Client: How can a small protein grip a surface that mixes oily side chains with acidic and basic ones? That is the problem posed by this GlxA family transcriptional regulator from Paracoccus yeei.

Target: MPALREDFPELIVTEAIYEIDHDRMTASGGTTAMDMMLQIILQRYGLEIASEVAAQFQHVKIRRQDEQQSGWRQSNLASLPLSLRRAANAMRTNVEEPLEIRDIALRAGLSQRQLERLFHDRLSMRPMHYYLMIRTERGRELLVYTEMPLISIAVAVGFGSATRFSKWFRHFHGQSPLECRRAGQVGR

Starting minibinder: HDDDDDFDIDSPRGRAALAEDLRRRKIRLLGHALYVVWALENPGELESILRNPDEAAYLLENIEQAVNVEPAFRPFAEQFRAAIRAAQ

Predicted starting complex, target first:
């Protein structure tokens, strides 16, 4: 059964799609795949999220155009994608004993303020929350692919207690670690 | 510090800060994935993305993560990954 967004959503989604289509007609022409995906997002997540997603799409286009015209990427050794990869790598390789955010920034060649801006602009998430997400994702892997007790997993991913690990895990993954383990034993 | 309360899952402030970030992350992932879908149907933009391997990798990570939010992106994530490999 489709979502109950049928009462009003077609008019409002049409207006959002029109804004995207208008931009495409001035630049390159129309497409049906992008329109279909935005319609799916409307049906599953509602008008507010679908409108914000359309706006985010436009922000990506503007960012890409600015970077291409300015030569920013070619002349700046602190390339935003490279610095982001360095920060994420520092996070991924320091899971059991997590680093402070300023130390993550130093490894990426950034001040903490620059790291916070980079994560806000490119990931829309504070660095500490992203780091916690990475650590719970590692925990999910351990739950699915090993028989490690929950407390051992919590220590291995830097939380120190099963209770704290479980609380963060539930917020990031939508289920308890035990529920995830049970489901993962059937499949990934 | 008072800023550390943003990361206390047991406090209302910590839960609100996380909820804000998770919502923004969802919108960002879906918006970037939508951009990739659009770029796949716009050869000039696709070519521009592929000329910059760091940008291509960033966009690929975004649409692959977006599949966890909205699985309907999966064929486009696969298409984009294939385009990146073909450009290597």
């Amino acid at each position: 059964m489709p979502a109950l967004r049928e009462d009003f959503p077609e008019l409002i989604v049409t207006e959002a799609i029109y804004e995207i289509d208008h931009d495409r007609m001035t630049a390159s022409g129309g497409t049906t795949a992008m329109d279909m995906m935005l319609q799916i997002i409307l049906q599953r997540y509602g008008l507010e999220i679908a409108s914000e997603v359309a706006a985010q799409f436009q922000h990506v286009k503007i960012r890409r155009q600015d970077e291409q015209q300015s030569g920013w990427r070619q002349s700046n050794l602190a390339s935003l994608p490279l610095s982001l990869r360095r920060a994420a790598n520092a996070m991924r390789t320091n899971v059991e004993e997590p680093l402070e955010i300023r130390d993550i920034a130093l490894r990426a060649g950034l001040s903490q303020r620059q790291l916070e801006r980079l994560f806000h602009d490119r990931l829309s998430m504070r660095p500490m929350h992203y780091y916690l997400m990475i650590r719970t994702e590692r925990g999910r892997e351990l739950l699915v692919y090993t028989e490690m007790p929950l407390i051992s997993i919590a220590v291995a991913v830097g939380f120190g207690s099963a209770t704290r690990f479980s609380k963060w895990f539930r917020h990031f993954h939508g289920q308890s670690p035990l529920e995830c383990r049970r489901a993962g034993q059937v499949g990934r | 510090h008072d800023d550390d309360d943003d990361f206390d899952i047991d406090s209302p402030r910590g839960r609100a800060a996380l909820a804000e970030d998770l919502r923004r992350r969802k919108i960002r992932l879906l918006g970037h994935a939508l951009y990739v879908v659009w770029a796949l149907e716009n050869p000039g933009e696709l070519e521009s993305i592929l000329r910059n391997p760091d940008e291509a990798a960033y966009l690929l990570e975004n649409i692959e993560q977006a599949v966890n939010v909205e699985p309907a992106f999966r064929p486009f994530a696969e298409q984009f990954r294939a385009a990146i490999r073909a450009a290597q």

Consultant: It has to cover nonpolar surface without stranding charges. Every structure and binding verdict here comes from computation, not measurement. Each mutant is compared with the template, the best binder so far.

Client: Binder Leu30 touches target Ile41 and Val53, and binder Phe73 touches target Met37 and Ile41. Is Leu30Gln+Phe73Leu a gain, a loss or neutral?

Consultant: A predicted loss, so the template stays. Gln30 keeps both neighbours, while Leu73 reaches only Met37. A polar amide may sit poorly among these hydrocarbon side chains.

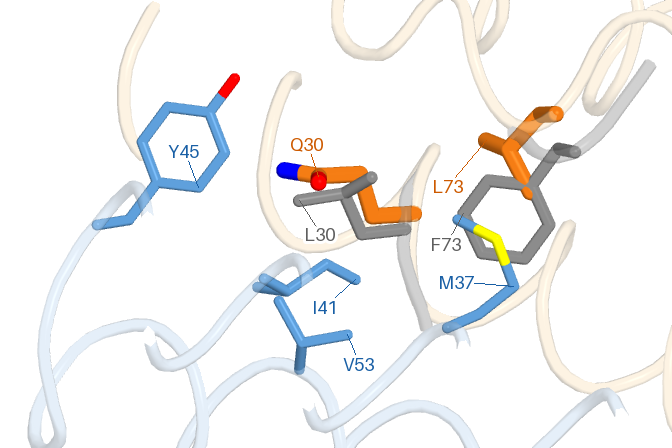
Leu30Gln+Phe73Leu near target Met37, Ile41 and Val53, with old side chains gray, new ones orange and target residues blue. Each close-up shows one of several predicted models, with close polar atoms joined by dashes; the description keeps to bonds found in a majority of the models.

Client: Binder Phe7 lies against target Arg126, Met128 and His129. What happens to binding with Phe7Gln+Phe73Leu?

Consultant: It likely stays put, as does the template. Gln7 finds no lasting partner, and Leu73 again touches only Met37. Leucine seems tolerable there, which points to Gln30 in the previous loss.

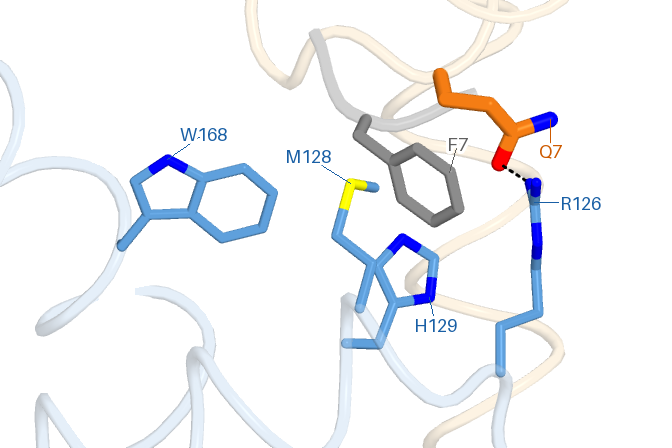
Phe7Gln near target Arg126, Met128 and His129.

Client: Binder Leu18 meets target His129, Trp168, His171 and Phe172, and binder Trp38 meets target Arg24, Met34, Phe57 and Lys61. Does Leu18Ala+Trp38His bind more or less avidly?

Consultant: About equally, by prediction, and neither mutation is kept. Ala18 retains only His171, and His38 only Met34 and Phe57. The contacts don't explain why so much trimming is tolerated.

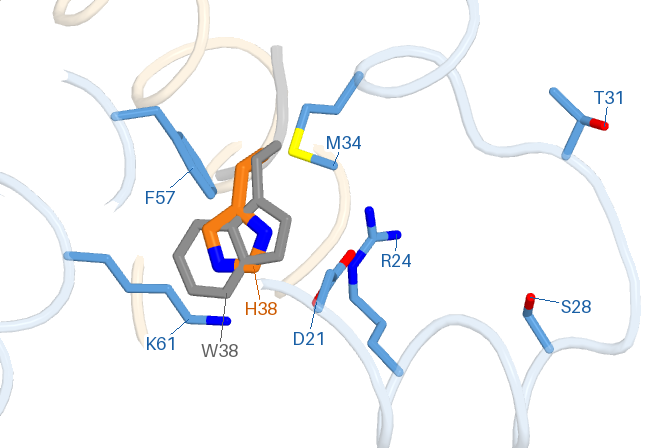
Trp38His near target Met34, Phe57 and Lys61.

Client: Binder Asp21 touches target Met125, pairs with Arg126 and hydrogen-bonds to His129. Binder Glu70 touches target Ile40 and pairs with Arg44. How does Asp21Ile+Glu70Ala compare?

Consultant: It is predicted to bind better and becomes the template. The binder shifts, placing Ile21 against target Val155 and binder Leu30 against target Tyr45, while Ala70 has no partner. Giving up salt bridges may allow a better nonpolar fit, though neither mutation is isolated.

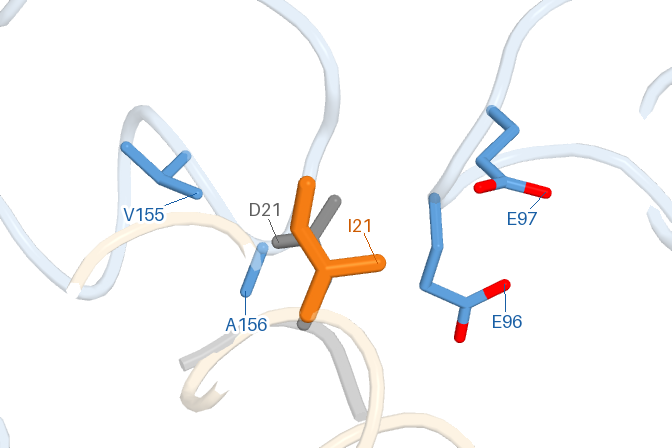
Asp21Ile near target Val155 and Ala156.

Client: Binder Trp38 now contacts target Met34, Phe57 and Lys61, and Ala70 nothing steadily. Does Trp38His+Ala70Glu weaken binding?

Consultant: Yes, in the prediction, so the template stands. The pose shifts, Glu70 regains target Arg44 and His38 loses Lys61. The smaller ring could matter in this pose, although it was tolerated earlier.

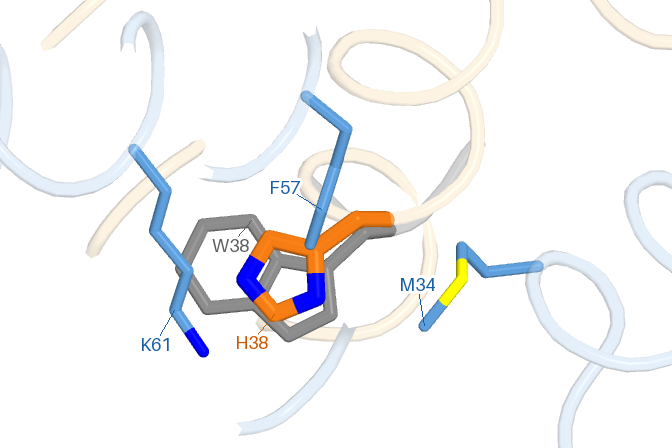
Trp38His near target Met34, Phe57 and Lys61.

Client: Binder Arg28 pairs with target Glu96 but lies near Arg138. Binder Glu55 touches target Arg64 but lies near Glu67. How would you label Arg28Tyr+Glu55Tyr?

Consultant: A computed loss, and it is dropped. In a shifted pose, Tyr28 grazes target Gln56 and Tyr55 rests on Arg64. Removing two repulsions perhaps fails to repay the lost salt bridge.

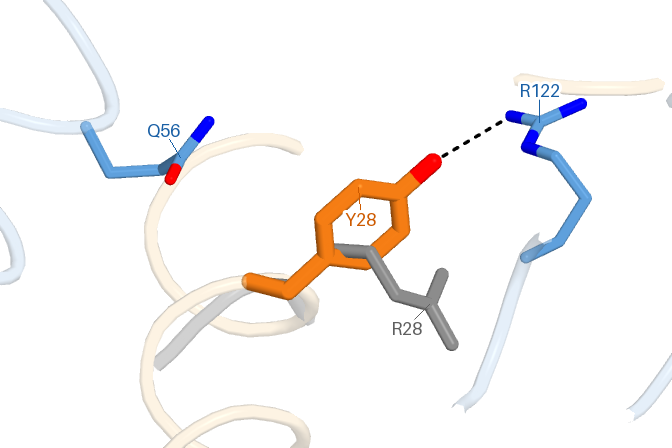
Arg28Tyr near target Gln56 and Arg122.

Client: Binder Tyr35 contacts target Phe57, Val60 and Lys61 and hydrogen-bonds to Arg64, while Ala70 remains unpartnered. What does Tyr35His+Ala70Glu do to binding?

Consultant: It likely goes up, and this becomes the template. His35 touches only Phe57, and Glu70 pairs with target Arg44 again. The binder resettles, bringing its Ile9 onto target Thr146 and Met148, and its Arg15 to target Glu96. Glu70 also featured in a loss, so the smaller ring at 35 may be what permits this fit.

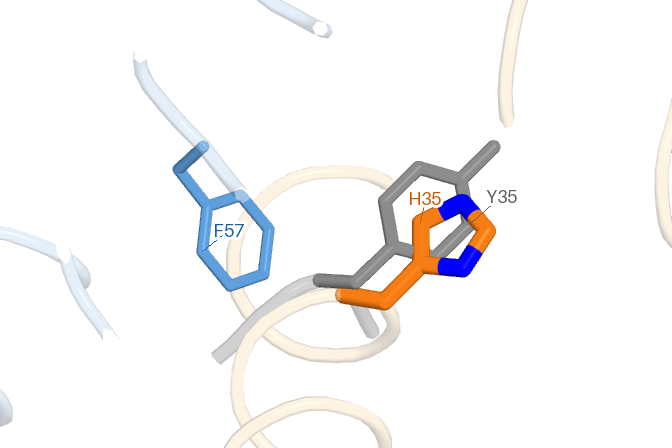
Tyr35His beside target Phe57.

Client: Binder Leu22 rests on target Glu141 and Tyr145, and binder Asn68 brushes target Gly187. Is Leu22Asp+Asn68Arg more or less avid?

Consultant: Far less, by prediction, so the template holds. The binder docks differently, and neither new residue keeps a contact. Aspartate plausibly repels Glu141 and forfeits leucine's fit against the tyrosine.

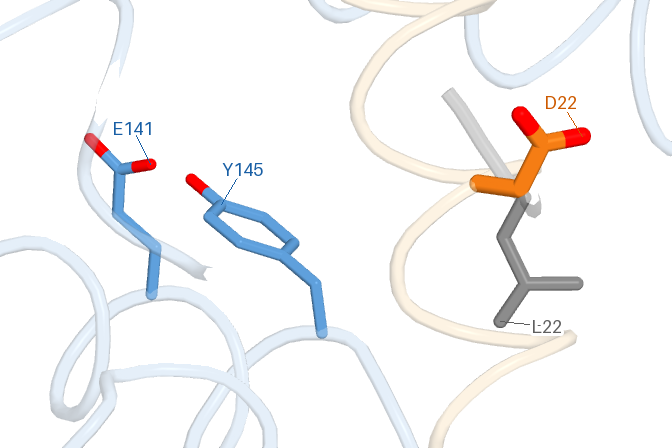
Leu22Asp near target Glu141 and Tyr145.

Client: Binder Trp38 now spans target Met34, Val60 and Arg64, and binder Phe73 covers target Met37. How does Trp38Gln+Phe73Asn compare?

Consultant: Its modelled binding is far worse, and it is discarded. Gln38 touches Met34 and Phe57, and Asn73 hardly reaches Met37. Amides probably cover these methionines poorly, though the blame cannot be divided.

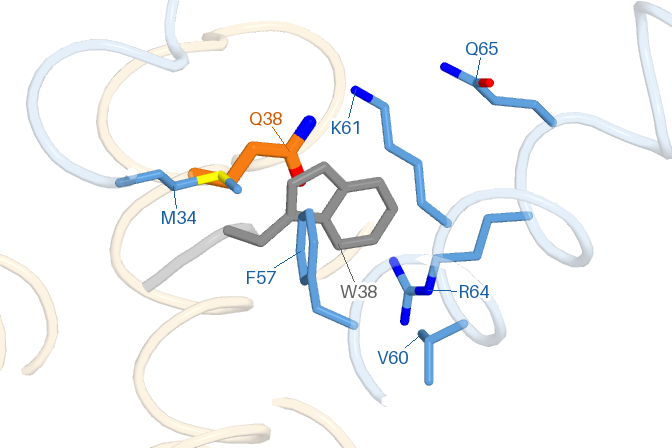
Trp38Gln near target Met34, Phe57, Val60 and Arg64.

Client: Binder Pro12 skims target Glu96, and binder Glu45 pairs with target Arg64. Is Pro12Lys+Glu45Thr a weaker binder?

Consultant: Not weaker, just about equivalent in the model, so the template stays. With a shift in pose, Lys12 lies against Glu96 and Thr45 hydrogen-bonds to target Glu67. These contacts may offset the lost salt bridge.

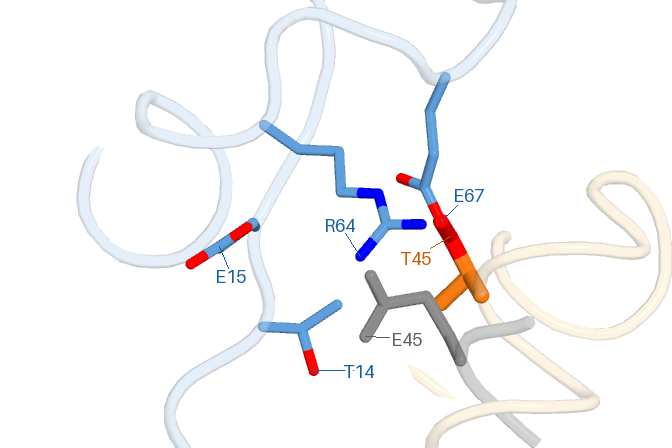
Glu45Thr near target Arg64 and Glu67.

Client: Binder Arg23 touches target Ile49 and pairs with Glu52, near Arg92. Binder Val69 touches target Tyr45, and its backbone hydrogen-bonds to Arg44 and Tyr45. Gain, loss or neutral for Arg23Asn+Val69Pro?

Consultant: A large predicted loss, and neither is kept. The pose shifts, leaving Asn23 with only Ile49 and Pro69 with only the Arg44 bond. Asparagine lacks a charge and proline a backbone NH, and either could be costly.

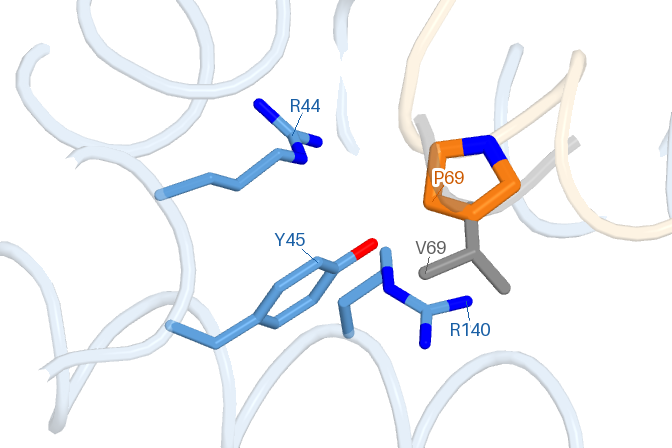
Val69Pro near target Arg44 and Tyr45.

Client: Binder Leu18 now just grazes target Leu142 and Thr146, while binder Leu34 nestles among target Met34, Met37, Leu38 and Phe57. What happens with Leu18Met+Leu34Ile?

Consultant: Binding likely falls steeply, so the template remains. Met18 has no partner, and Ile34 adds target Ile41. But the binder shifts, and its Ile9 and Arg15 lose contacts gained earlier. Isoleucine's branching near the backbone may alter how the helix sits.

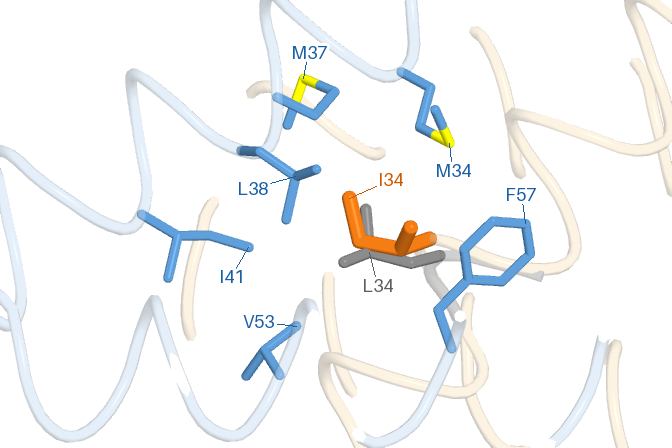
Leu34Ile among target Met34, Met37, Leu38, Ile41 and Phe57.

Client: Starting from the same two leucines, does Leu18Phe+Leu34Asp bind more or less avidly?

Consultant: Far less, as computed, and it is set aside. No reliable arrangement emerges, so new contacts are unknown. Burying a carboxylate in that oily pocket is a plausible cause.

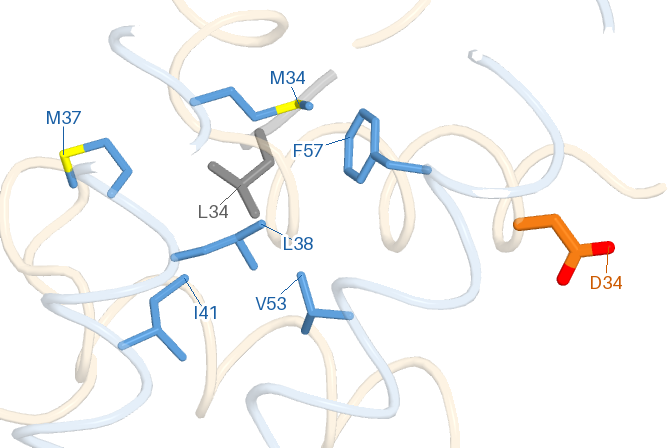
Leu34Asp overlaid on the template's pose, among target Met34, Met37, Leu38 and Phe57.

Client: Return to binder Glu45, paired with target Arg64, and binder Phe73, on target Met37. How does Glu45Leu+Phe73Glu compare?

Consultant: It is predicted to bind far worse, leaving the template unchanged. The model cannot place it with confidence. I suspect the charge at 73, since leucine was tolerated there and asparagine accompanied another steep fall.

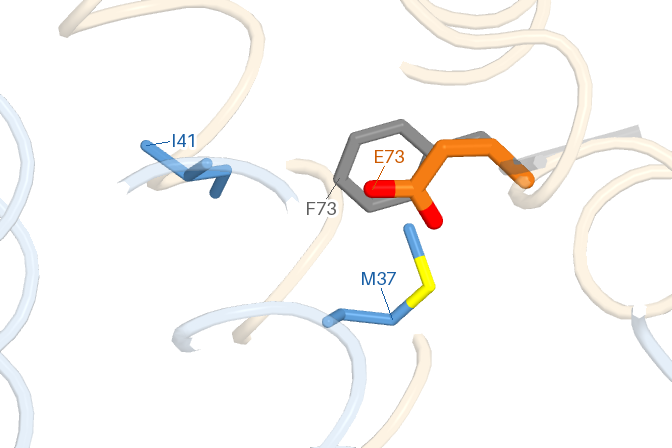
Phe73Glu overlaid on the template's pose, near target Met37 and Ile41.

Client: Binder Ile9 contacts target Thr146 and Met148. Binder Lys26 lies on target Tyr45 and pairs with Glu137 and Glu141, near Arg140. Does Ile9Thr+Lys26Leu weaken binding?

Consultant: Yes, greatly, in the prediction, so it is dropped. The binder adopts another pose, with Thr9 unattached and Leu26 keeping only Tyr45. Leucine can mimic lysine's hydrocarbon stem but not its charge, which may explain part of the fall.

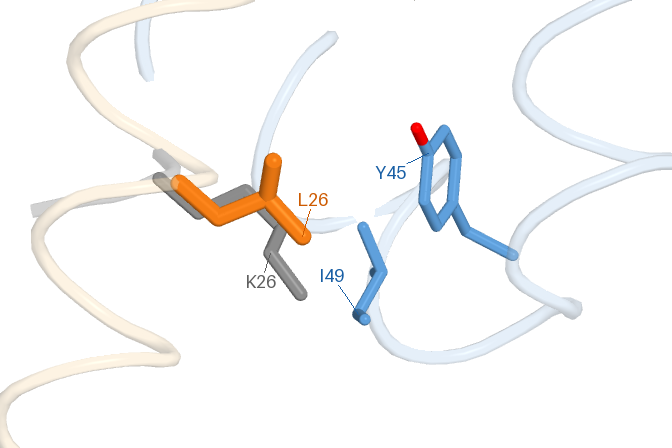
Lys26Leu near target Tyr45 and Ile49.

Client: Binder Leu18 lightly touches target Leu142 and Thr146, and binder Glu45 has its salt bridge to target Arg64. What label does Leu18Tyr+Glu45Val get?

Consultant: A large modelled loss, and it is not kept. The docking changes, with Tyr18 unpartnered and Val45 against Arg64 without a salt bridge. Threonine was tolerated at 45, so bulk at 18 may be responsible, but nothing isolates it.

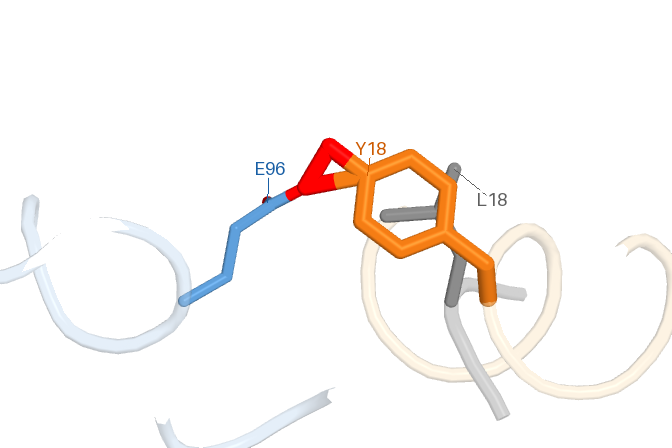
Leu18Tyr near target Glu96.

Client: Which design is best overall?

Consultant: The Tyr35His+Ala70Glu mutant. Position 70 is back to glutamate, so it differs from the start only by Asp21Ile+Tyr35His. Its predicted binding is far better, with a confidently modelled interface.

Final design: HDDDDDFDIDSPRGRAALAEILRRRKIRLLGHALHVVWALENPGELESILRNPDEAAYLLENIEQAVNVEPAFRPFAEQFRAAIRAAQ

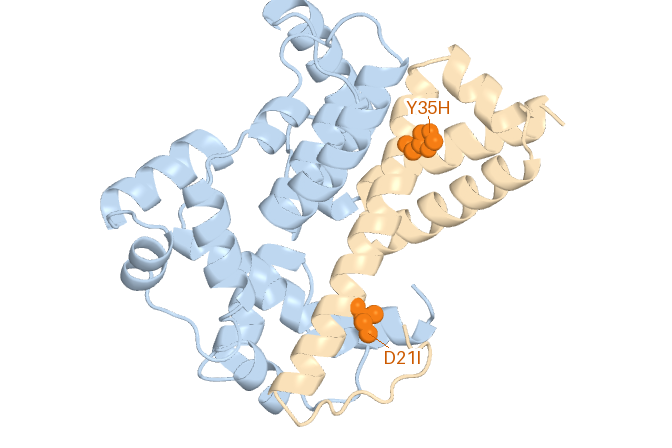
The final complex, with the target pale blue, the binder pale orange and side chains differing from the start as orange spheres.

Client: What does this target want from a binder?

Consultant: The predictions favor a nonpolar core, with binder Leu30, Leu34, Trp38 and Phe73 covering target Met34, Met37, Leu38, Ile41, Tyr45 and Phe57. Binder Ile9 and Leu22 extend that cover to target Met148 and Tyr145, and Val69 adds backbone hydrogen bonds. Around the core, they favor matched charges: binder Arg15, Arg23 and Lys26 facing target glutamates, and binder Glu45 and Glu70 facing target arginines, though those last two seem replaceable. Ile21 and His35 may help mainly through the pose, since Ile21 ends with no steady contact.

They disfavor acids at binder positions 22, 34 and 73, amides at 30, 38 and 73, isoleucine at 34, proline at 69, larger residues at 18, and removing the charges at 23 and 26. Because the mutations come in pairs, each of these preferences is an inference.